# Mutations in a minibinder against the ethanolamine ammonia-lyase small subunit

A helical leucine, with histidine and arginine side chains nearby, lay at the heart of the modelled site on the target, the small subunit of bacterial ethanolamine ammonia-lyase. Nothing here was measured; all structures and outcomes were computed.

Target sequence: MLHSAATDRNSYLQRPDLGRRLSDESAQKLREHAQANPGGIDLAVVVADGLSALAVHRHTLPFLARMEEQTQAEGWSLSPVILVEQGRVAVADEIGELLGARMVVILIGERPGLSSPDSLGLYFTYEPRVGLTDAYRNCISNVRLEGLSYGMAAHRLLYLMHEACRRQLSGVNLKDETQVQTLDSDTAVHSNGNFLLSKPV

Starting binder, 80 residues: DEDELTDEEIDELIDEAREEFKEEGKNSLEALAEKVVDIVMKKHSSRSLSYLLKDLARLWELIKKRFREEEEEEEEEEEQ

In silico complex, binder last:
């Protein structure tokens, strides 16, 4: 278990910069682990509760089962699951850097609002390092049973991994072609499939 | 600490999940993980969710270990 530089929940909420970095103790612990376990890590796997600990507890393990199945089938090397208390998305970039990982994914709880259940979000970075901005991360959101399924989320993550390695980048310049659609006025209508024509689903 | 599940408590949770898992006829790591999480959240709904996060990595490693051990036992039985 690692901890961010935000010492408690109040600091986490009021000082986002502290949640974006590891505590000194956690950074040293991770360096020692990386030295004791030398080897290529293709994808570092990080988990933080974010805004919804419930989402993390409910969705993380079923998602990891699908992600591990697919990554192992393709021969990717994964880190152990790394838990971070009071972590924000950017803390994963420091973790990936300290491990020397090619890529990092952070699984973090989302609270989208009153109309949507809490869900898991995935944030992916190629060649993670301290100082990267959101422009270098790709997001796969709404991961839950009635949202984006665990299998589809894992499929999109593996697509991002392949494309990031080929293009040697992540973020705004890396499109996820597995996304259902790019929203425009006509796409929303076609996606509804004329449900109102009384056809049963 | 009292807020953390012991390895023995985790093993018991996995045993319970395996019994339900076998009764349902499912045989995947995802299905076992879903069942274990469902049991944990039902039995420990009054505990702090921060507490459950602390156990998540240990739970995952033990689930994978038990799933692999079951596969090896099934392979040995099929070869006899």
């Amino acid at each position: 278990m690692l901890h961010s530089a935000a010492t408690d929940r109040n600091s986490y909420l009021q000082r986002p910069d502290l949640g974006r970095r590891l505590s000194d103790e956690s950074a040293q612990k991770l360096r020692e682990h990386a030295q004791a376990n030398p080897g290529g890590i293709d994808l570092a796997v990080v988990v933080a509760d974010g805004l919804s600990a419930l989402a993390v507890h409910r969705h993380t393990l079923p998602f990891l089962a699908r992600m591990e199945e697919q990554t192992q089938a393709e021969g990717w090397s994964l880190s152990p699951v790394i838990l971070v208390e009071q972590g924000r998305v950017a803390v994963a970039d420091e973790i990936g850097e300290l491990l020397g990982a090619r890529m990092v994914v952070i699984l973090i709880g989302e609270r989208p609002g009153l109309s949507s259940p809490d869900s898991l979000g995935l944030y992916f970075t190629y060649e993670p390092r301290v100082g990267l901005t959101d422009a270098y991360r790709n997001c796969i959101s709404n991961v839950r049973l009635e949202g984006l399924s665990y299998g589809m989320a894992a499929h999109r993550l593996l697509y991002l991994m392949h494309e990031a390695c080929r293009r040697q980048l992540s973020g705004v310049n890396l499109k996820d072609e597995t996304q259902v659609q790019t929203l425009d006025s006509d796409t929303a209508v076609h996606s509804n499939g004329n449900f109102l024509l009384s056809k049963p689903v | 600490d009292e807020d953390e599940l012991t390895d023995e408590e985790i093993d018991e949770l996995i045993d319970e999940a395996r019994e339900e898992f076998k009764e349902e006829g499912k045989n995947s790591l995802e299905a076992l993980a879903e069942k274990v999480v469902d049991i944990v959240m039902k039995k420990h709904s009054s505990r702090s969710l921060s507490y459950l996060l602390k156990d998540l990595a240990r739970l995952w490693e033990l689930i994978k270990k038990r799933f692999r051990e079951e596969e090896e036992e099934e392979e040995e039985e099929e070869e006899q």

That leucine, target L61, met A33 and V37 from binder helix 2 and L56, L59 and W60 from helix 3. Each binder mutant was made from, and compared with, the running best.

## The contact faces of helices 2 and 3

The first mutant combined L53→K, K54→R and A57→L in helix 3 and left predicted affinity about the same. Binder K53 replaced glancing contacts with a salt bridge to target D49, R54 stayed against target M1, and L57 reached target V81. Binder L56 lost target L83, perhaps offsetting these gains, and the mutations were not kept.

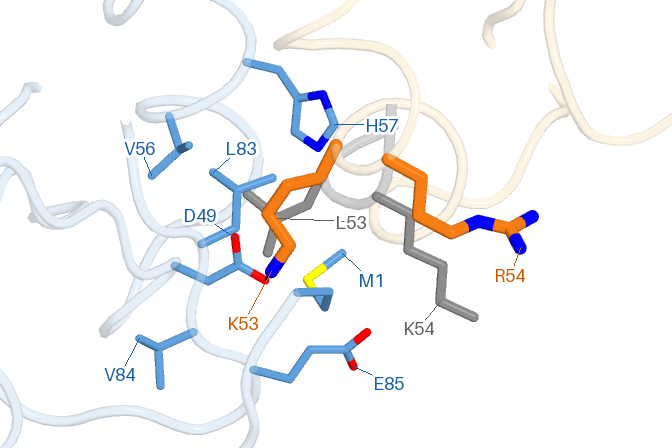
L53→K and K54→R near target M1, D49 and L83, with old side chains gray, new ones orange and target residues blue. The close-ups each come from a single predicted structure, whose polar contacts are dashed; the discussion ignores those that don't recur across predictions.

Together, E30→R, E34→L and L53→Q were strongly disfavored by the calculation. Binder E30 had formed a salt bridge with target R66, whereas arginine put a like charge beside it. Binder L34 still met target P62 and Q53 remained marginal, making repulsion a plausible cause, though it was not isolated.

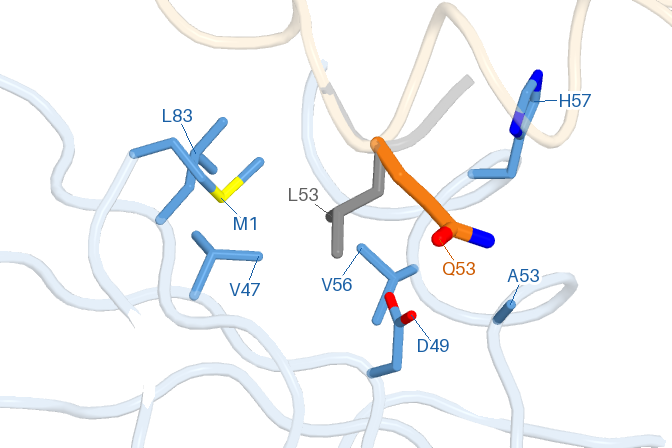
L53→Q near target M1, D49, H57 and L83.

With L56→F alone, predicted affinity fell sharply. The leucine had rested against target T60, L61 and L83, while phenylalanine met only target H57. The rigid ring probably did not fit the space that held an aliphatic side chain.

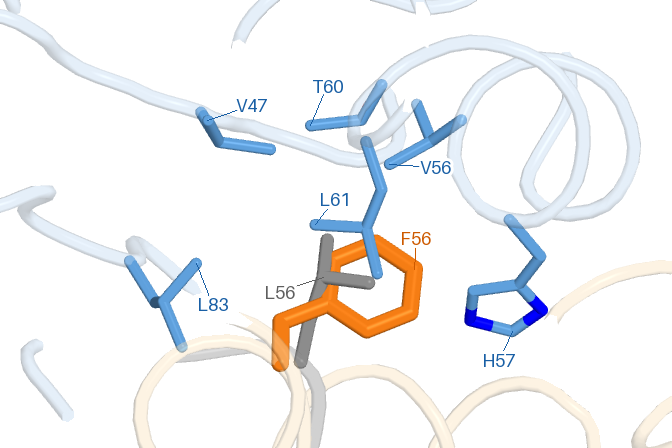
L56→F among target H57, T60, L61 and L83.

M41→D, in helix 2, was predicted to improve binding and became the running best. Methionine had lain along target L54, H57 and R58; aspartate instead hydrogen-bonded to H57 and formed a salt bridge with R58. Binder V40 also reached target H57, although binder L49 lost its backbone hydrogen bond there. A carboxylate appeared to suit this polar, basic patch.

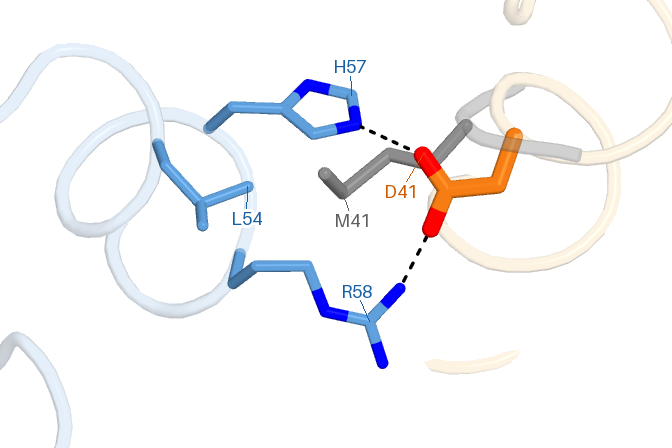
M41→D beside target L54, H57 and R58.

The mutant carrying E34→M, R47→D and W60→F underperformed in silico. Binder M34 added target L145 to its contact with P62, loop position 47 stayed without a stable partner, and F60 retained target L61, L64, A65 and E68. The smaller ring may have covered this surface less fully, but the contacts did not explain the decline.

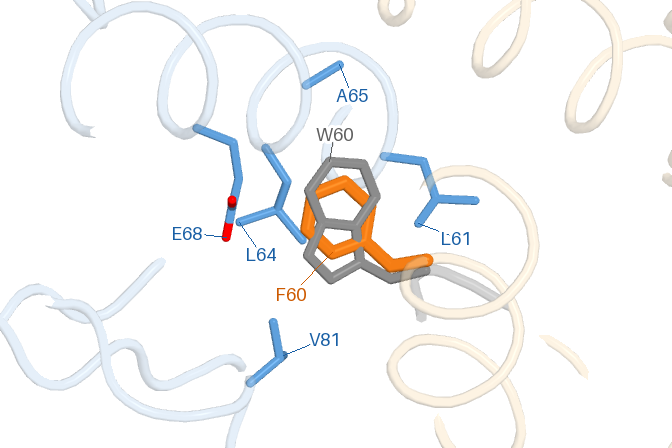
W60→F against target L61, L64, A65 and E68.

K54→R by itself made little difference to predicted binding and was not retained. Arginine kept target M1 and added a salt bridge to target E85, while binder W60 reached target V81. The cost of removing water from the charges may have cancelled their attraction.

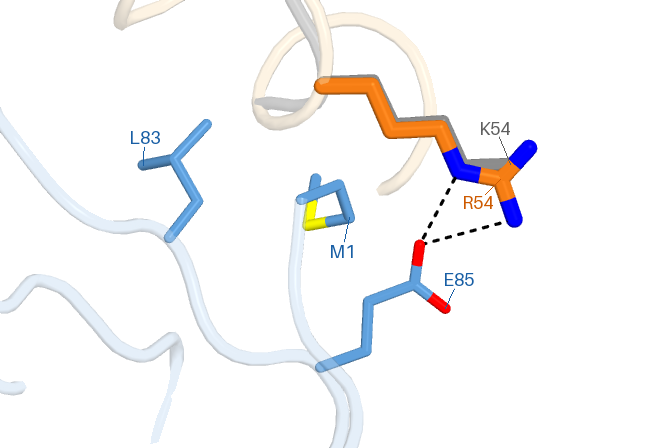
K54→R near target M1, L83 and E85.

The calculation disfavored D41→E combined with S48→E and L53→M. Binder E41 preserved the salt bridge to target R58 but lost the hydrogen bond to H57, possibly because it was too long. Binder position 53 traded target A53 for D49, binder L49 lost target L54, and loop position 48 made no lasting contact. No single mutation could be blamed.

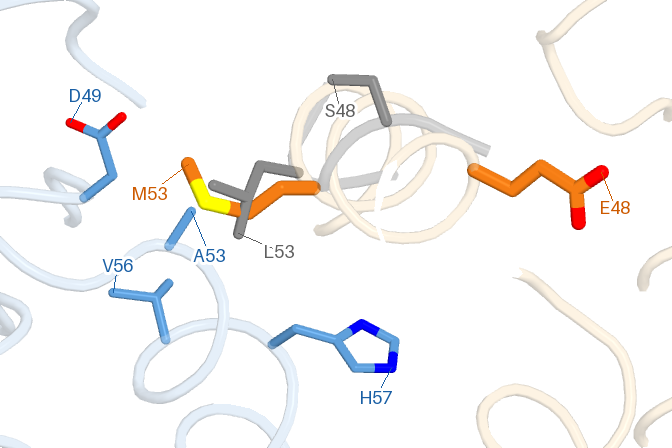
L53→M and S48→E with target D49, A53, V56 and H57.

## Helix 3, its neighbors and the target strand

A57→F was predicted to impair binding severely. Alanine had touched only target L83, on a strand, whereas phenylalanine also reached L61, L64 and V81. Elsewhere, binder N27 and E30 gained contacts, but binder L29 lost target A65 and binder L49 lost target L54 and H57. Such distant changes suggested that the ring had levered the binder out of position.

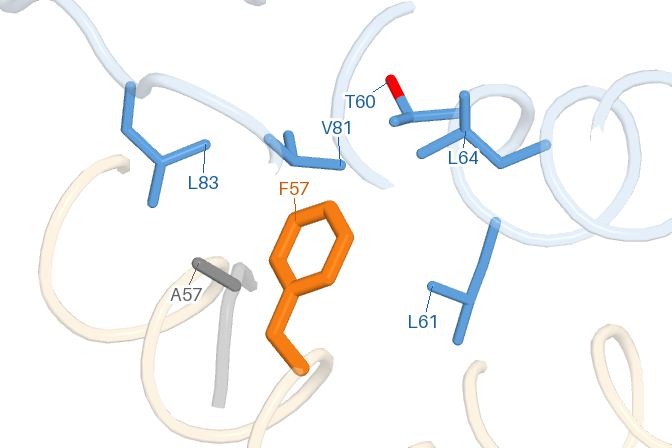
A57→F among target L61, L64, V81 and L83.

At the same position, A57→P outperformed the running best in silico and was carried forward. Proline met target V81 instead of L83, while binder L53 gained target H57 and binder L56 lost target L83. Proline often bends a helix, and a small adjustment of helix 3 may have improved the fit.

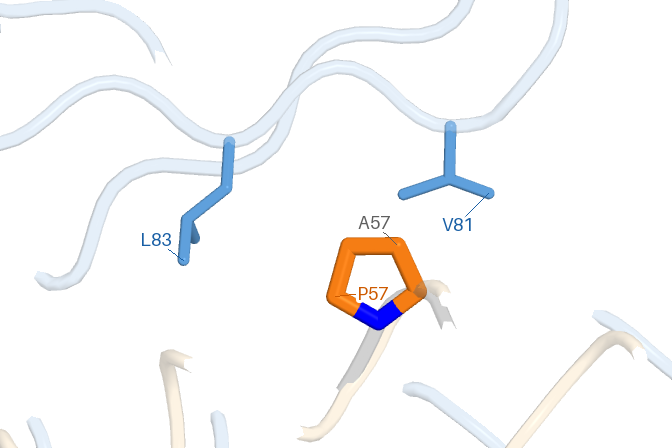
A57→P beside target V81 and L83.

Predicted affinity fell with L52→T. Threonine settled against target H57, which leucine had only grazed, and binder P57 gained target L83, but binder L53 lost its contact with that histidine. This exchange, or threonine's lower helix propensity, could have accounted for the result.

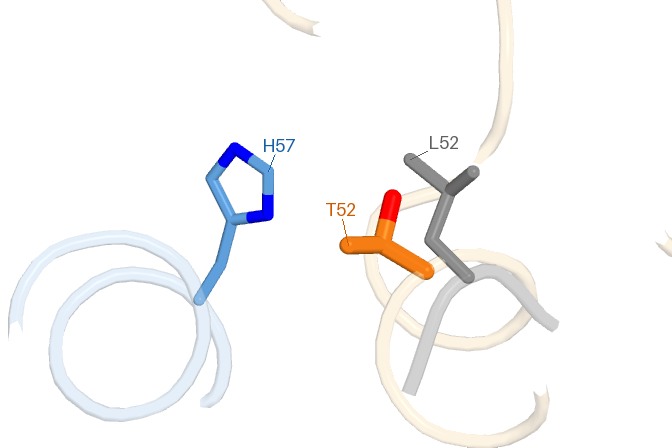
L52→T next to target H57.

A mutant with E30→L, S46→E and L49→R underperformed by a wide margin in silico. Binder L30 still touched target R66 but could not form the salt bridge. Binder R49 kept target H57 while giving up the nonpolar A53 and L54, and loop position 46 remained unengaged. Either loss might have outweighed the packing gained elsewhere.

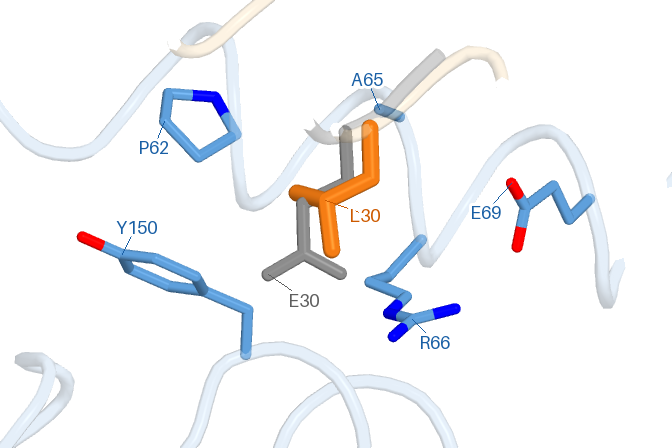
E30→L near target P62, A65 and R66.

P57→H was heavily disfavored by the calculation. Where proline had sat against target V81, the new histidine only brushed V81 and L83. Binder L49 lost target H57, and binder L53 lost target A53 and V56. Taken with the phenylalanine result, this suggested that aromatic rings fitted poorly here, although leucine had been tolerated in a combination.

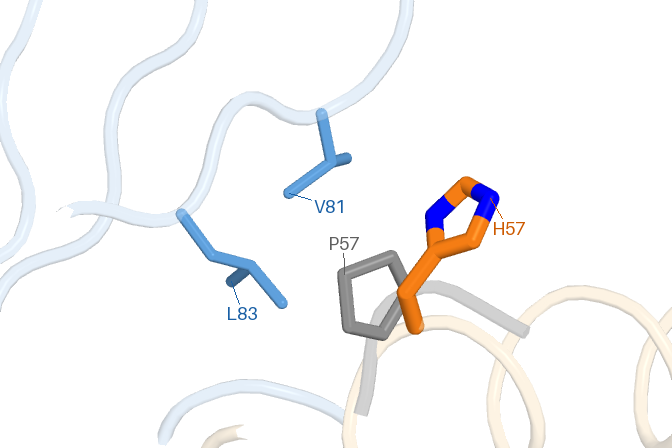
P57→H beside target V81 and L83.

## The hydrophobic center and its rim

When L53→I, K54→R and L56→I were introduced together, predicted affinity rose, and the mutant became the running best. Binder I53 exchanged target A53 for D49, and R54 added target L83 and a salt bridge to E85. Binder I56 kept target T60 and moved from L61 to V56, while binder I63 picked up target L61. Binder W60 gained target V81, and binder K64 lost its salt bridge to target E68. Because K54→R had earlier been neutral, repacking by the isoleucines may have contributed, but neither was tested alone.

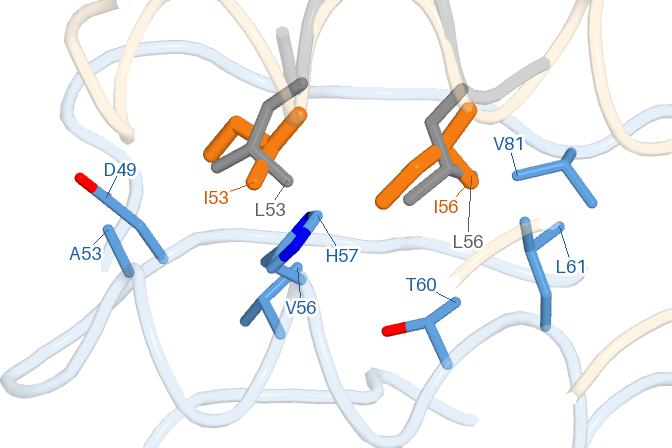
L53→I and L56→I among target D49, V56, H57, T60 and L61.

The combination of L29→M, I53→V and R54→E was predicted to impair binding. Binder M29 retained target A65 and E68, and V53 swapped target D49 for L83. Binder E54 replaced the salt bridge to target E85 with a like charge, a likely but unconfirmed source of the penalty.

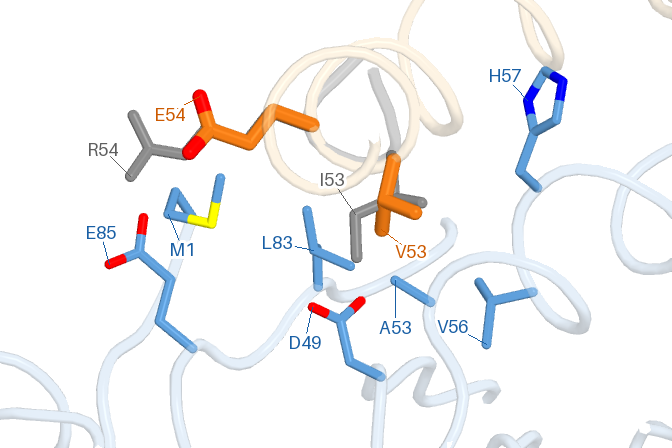
I53→V and R54→E near target D49, V56, L83 and E85.

A33→E caused a steep fall in predicted affinity. Alanine had sat against target L61, but the mutant could not be placed reliably, so its contacts were unknown. A larger, charged side chain was probably hard to bury against that leucine.

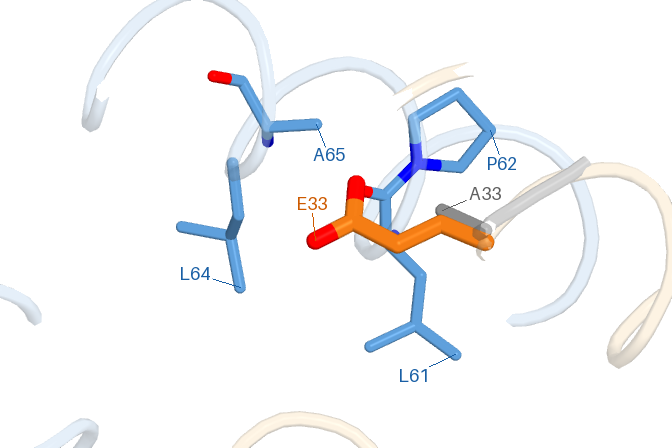
A33→E, laid onto the earlier design's pose, near target L61, P62, L64 and A65.

L59→V was neither favored nor disfavored by the calculation, and leucine was retained. The shorter valine scarcely reached target L61, which leucine had contacted, and binder I63 lost that residue too. These contacts therefore seemed to contribute little.

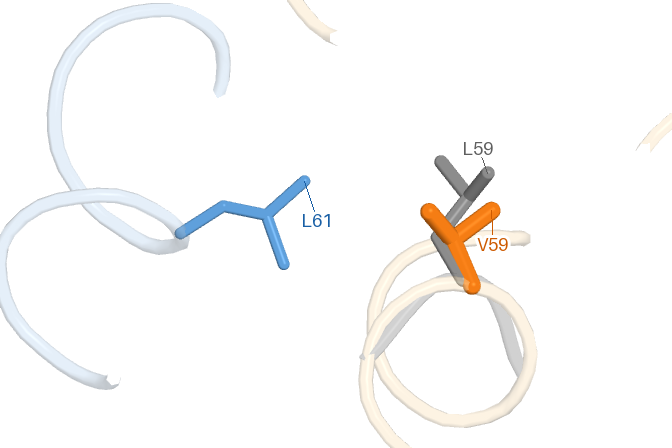
L59→V beside target L61.

## The whole interface

The best design overall carried M41→D, L53→I, K54→R, L56→I and A57→P. It far outperformed the starting binder in silico, and its interface was predicted with confidence.

Final binder: DEDELTDEEIDELIDEAREEFKEEGKNSLEALAEKVVDIVDKKHSSRSLSYLIRDIPRLWELIKKRFREEEEEEEEEEEQ

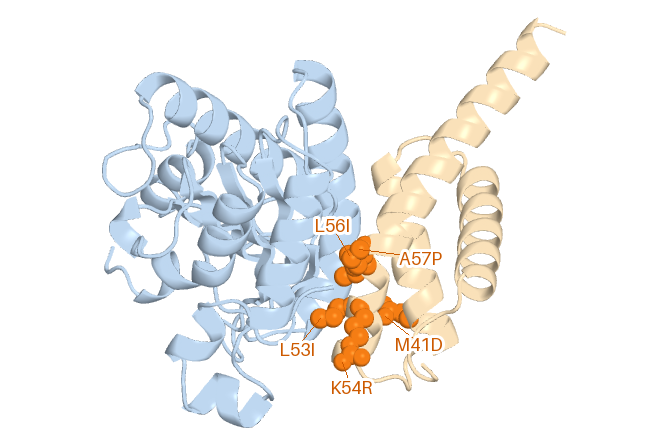
The final complex, with the target pale blue, the binder pale orange and side chains that differ from the start as orange spheres.

The predictions favored a nonpolar center, with a small A33 and V37 against target L61, and W60 spanning target L61, L64, A65 and V81. Aliphatic side chains at binder positions 49, 53 and 56 covered the stretch from target A53 to T60. Leucine was preferred to threonine at binder position 52, while position 59 accepted leucine or valine. Proline was the favored residue at binder position 57, although it held no steady target contact in the final model.

Around that center, the predictions favored complementary charges: binder E30 facing target R66, a short acid at binder position 41 facing target H57 and R58, and binder R54 facing target E85, though this last pair brought no gain alone. They strongly disfavored aromatic rings at binder positions 56 and 57 and glutamate at 33. On the less certain evidence of combined mutations, they also argued against removing the acid at 30, placing one at 54, or putting arginine at 49.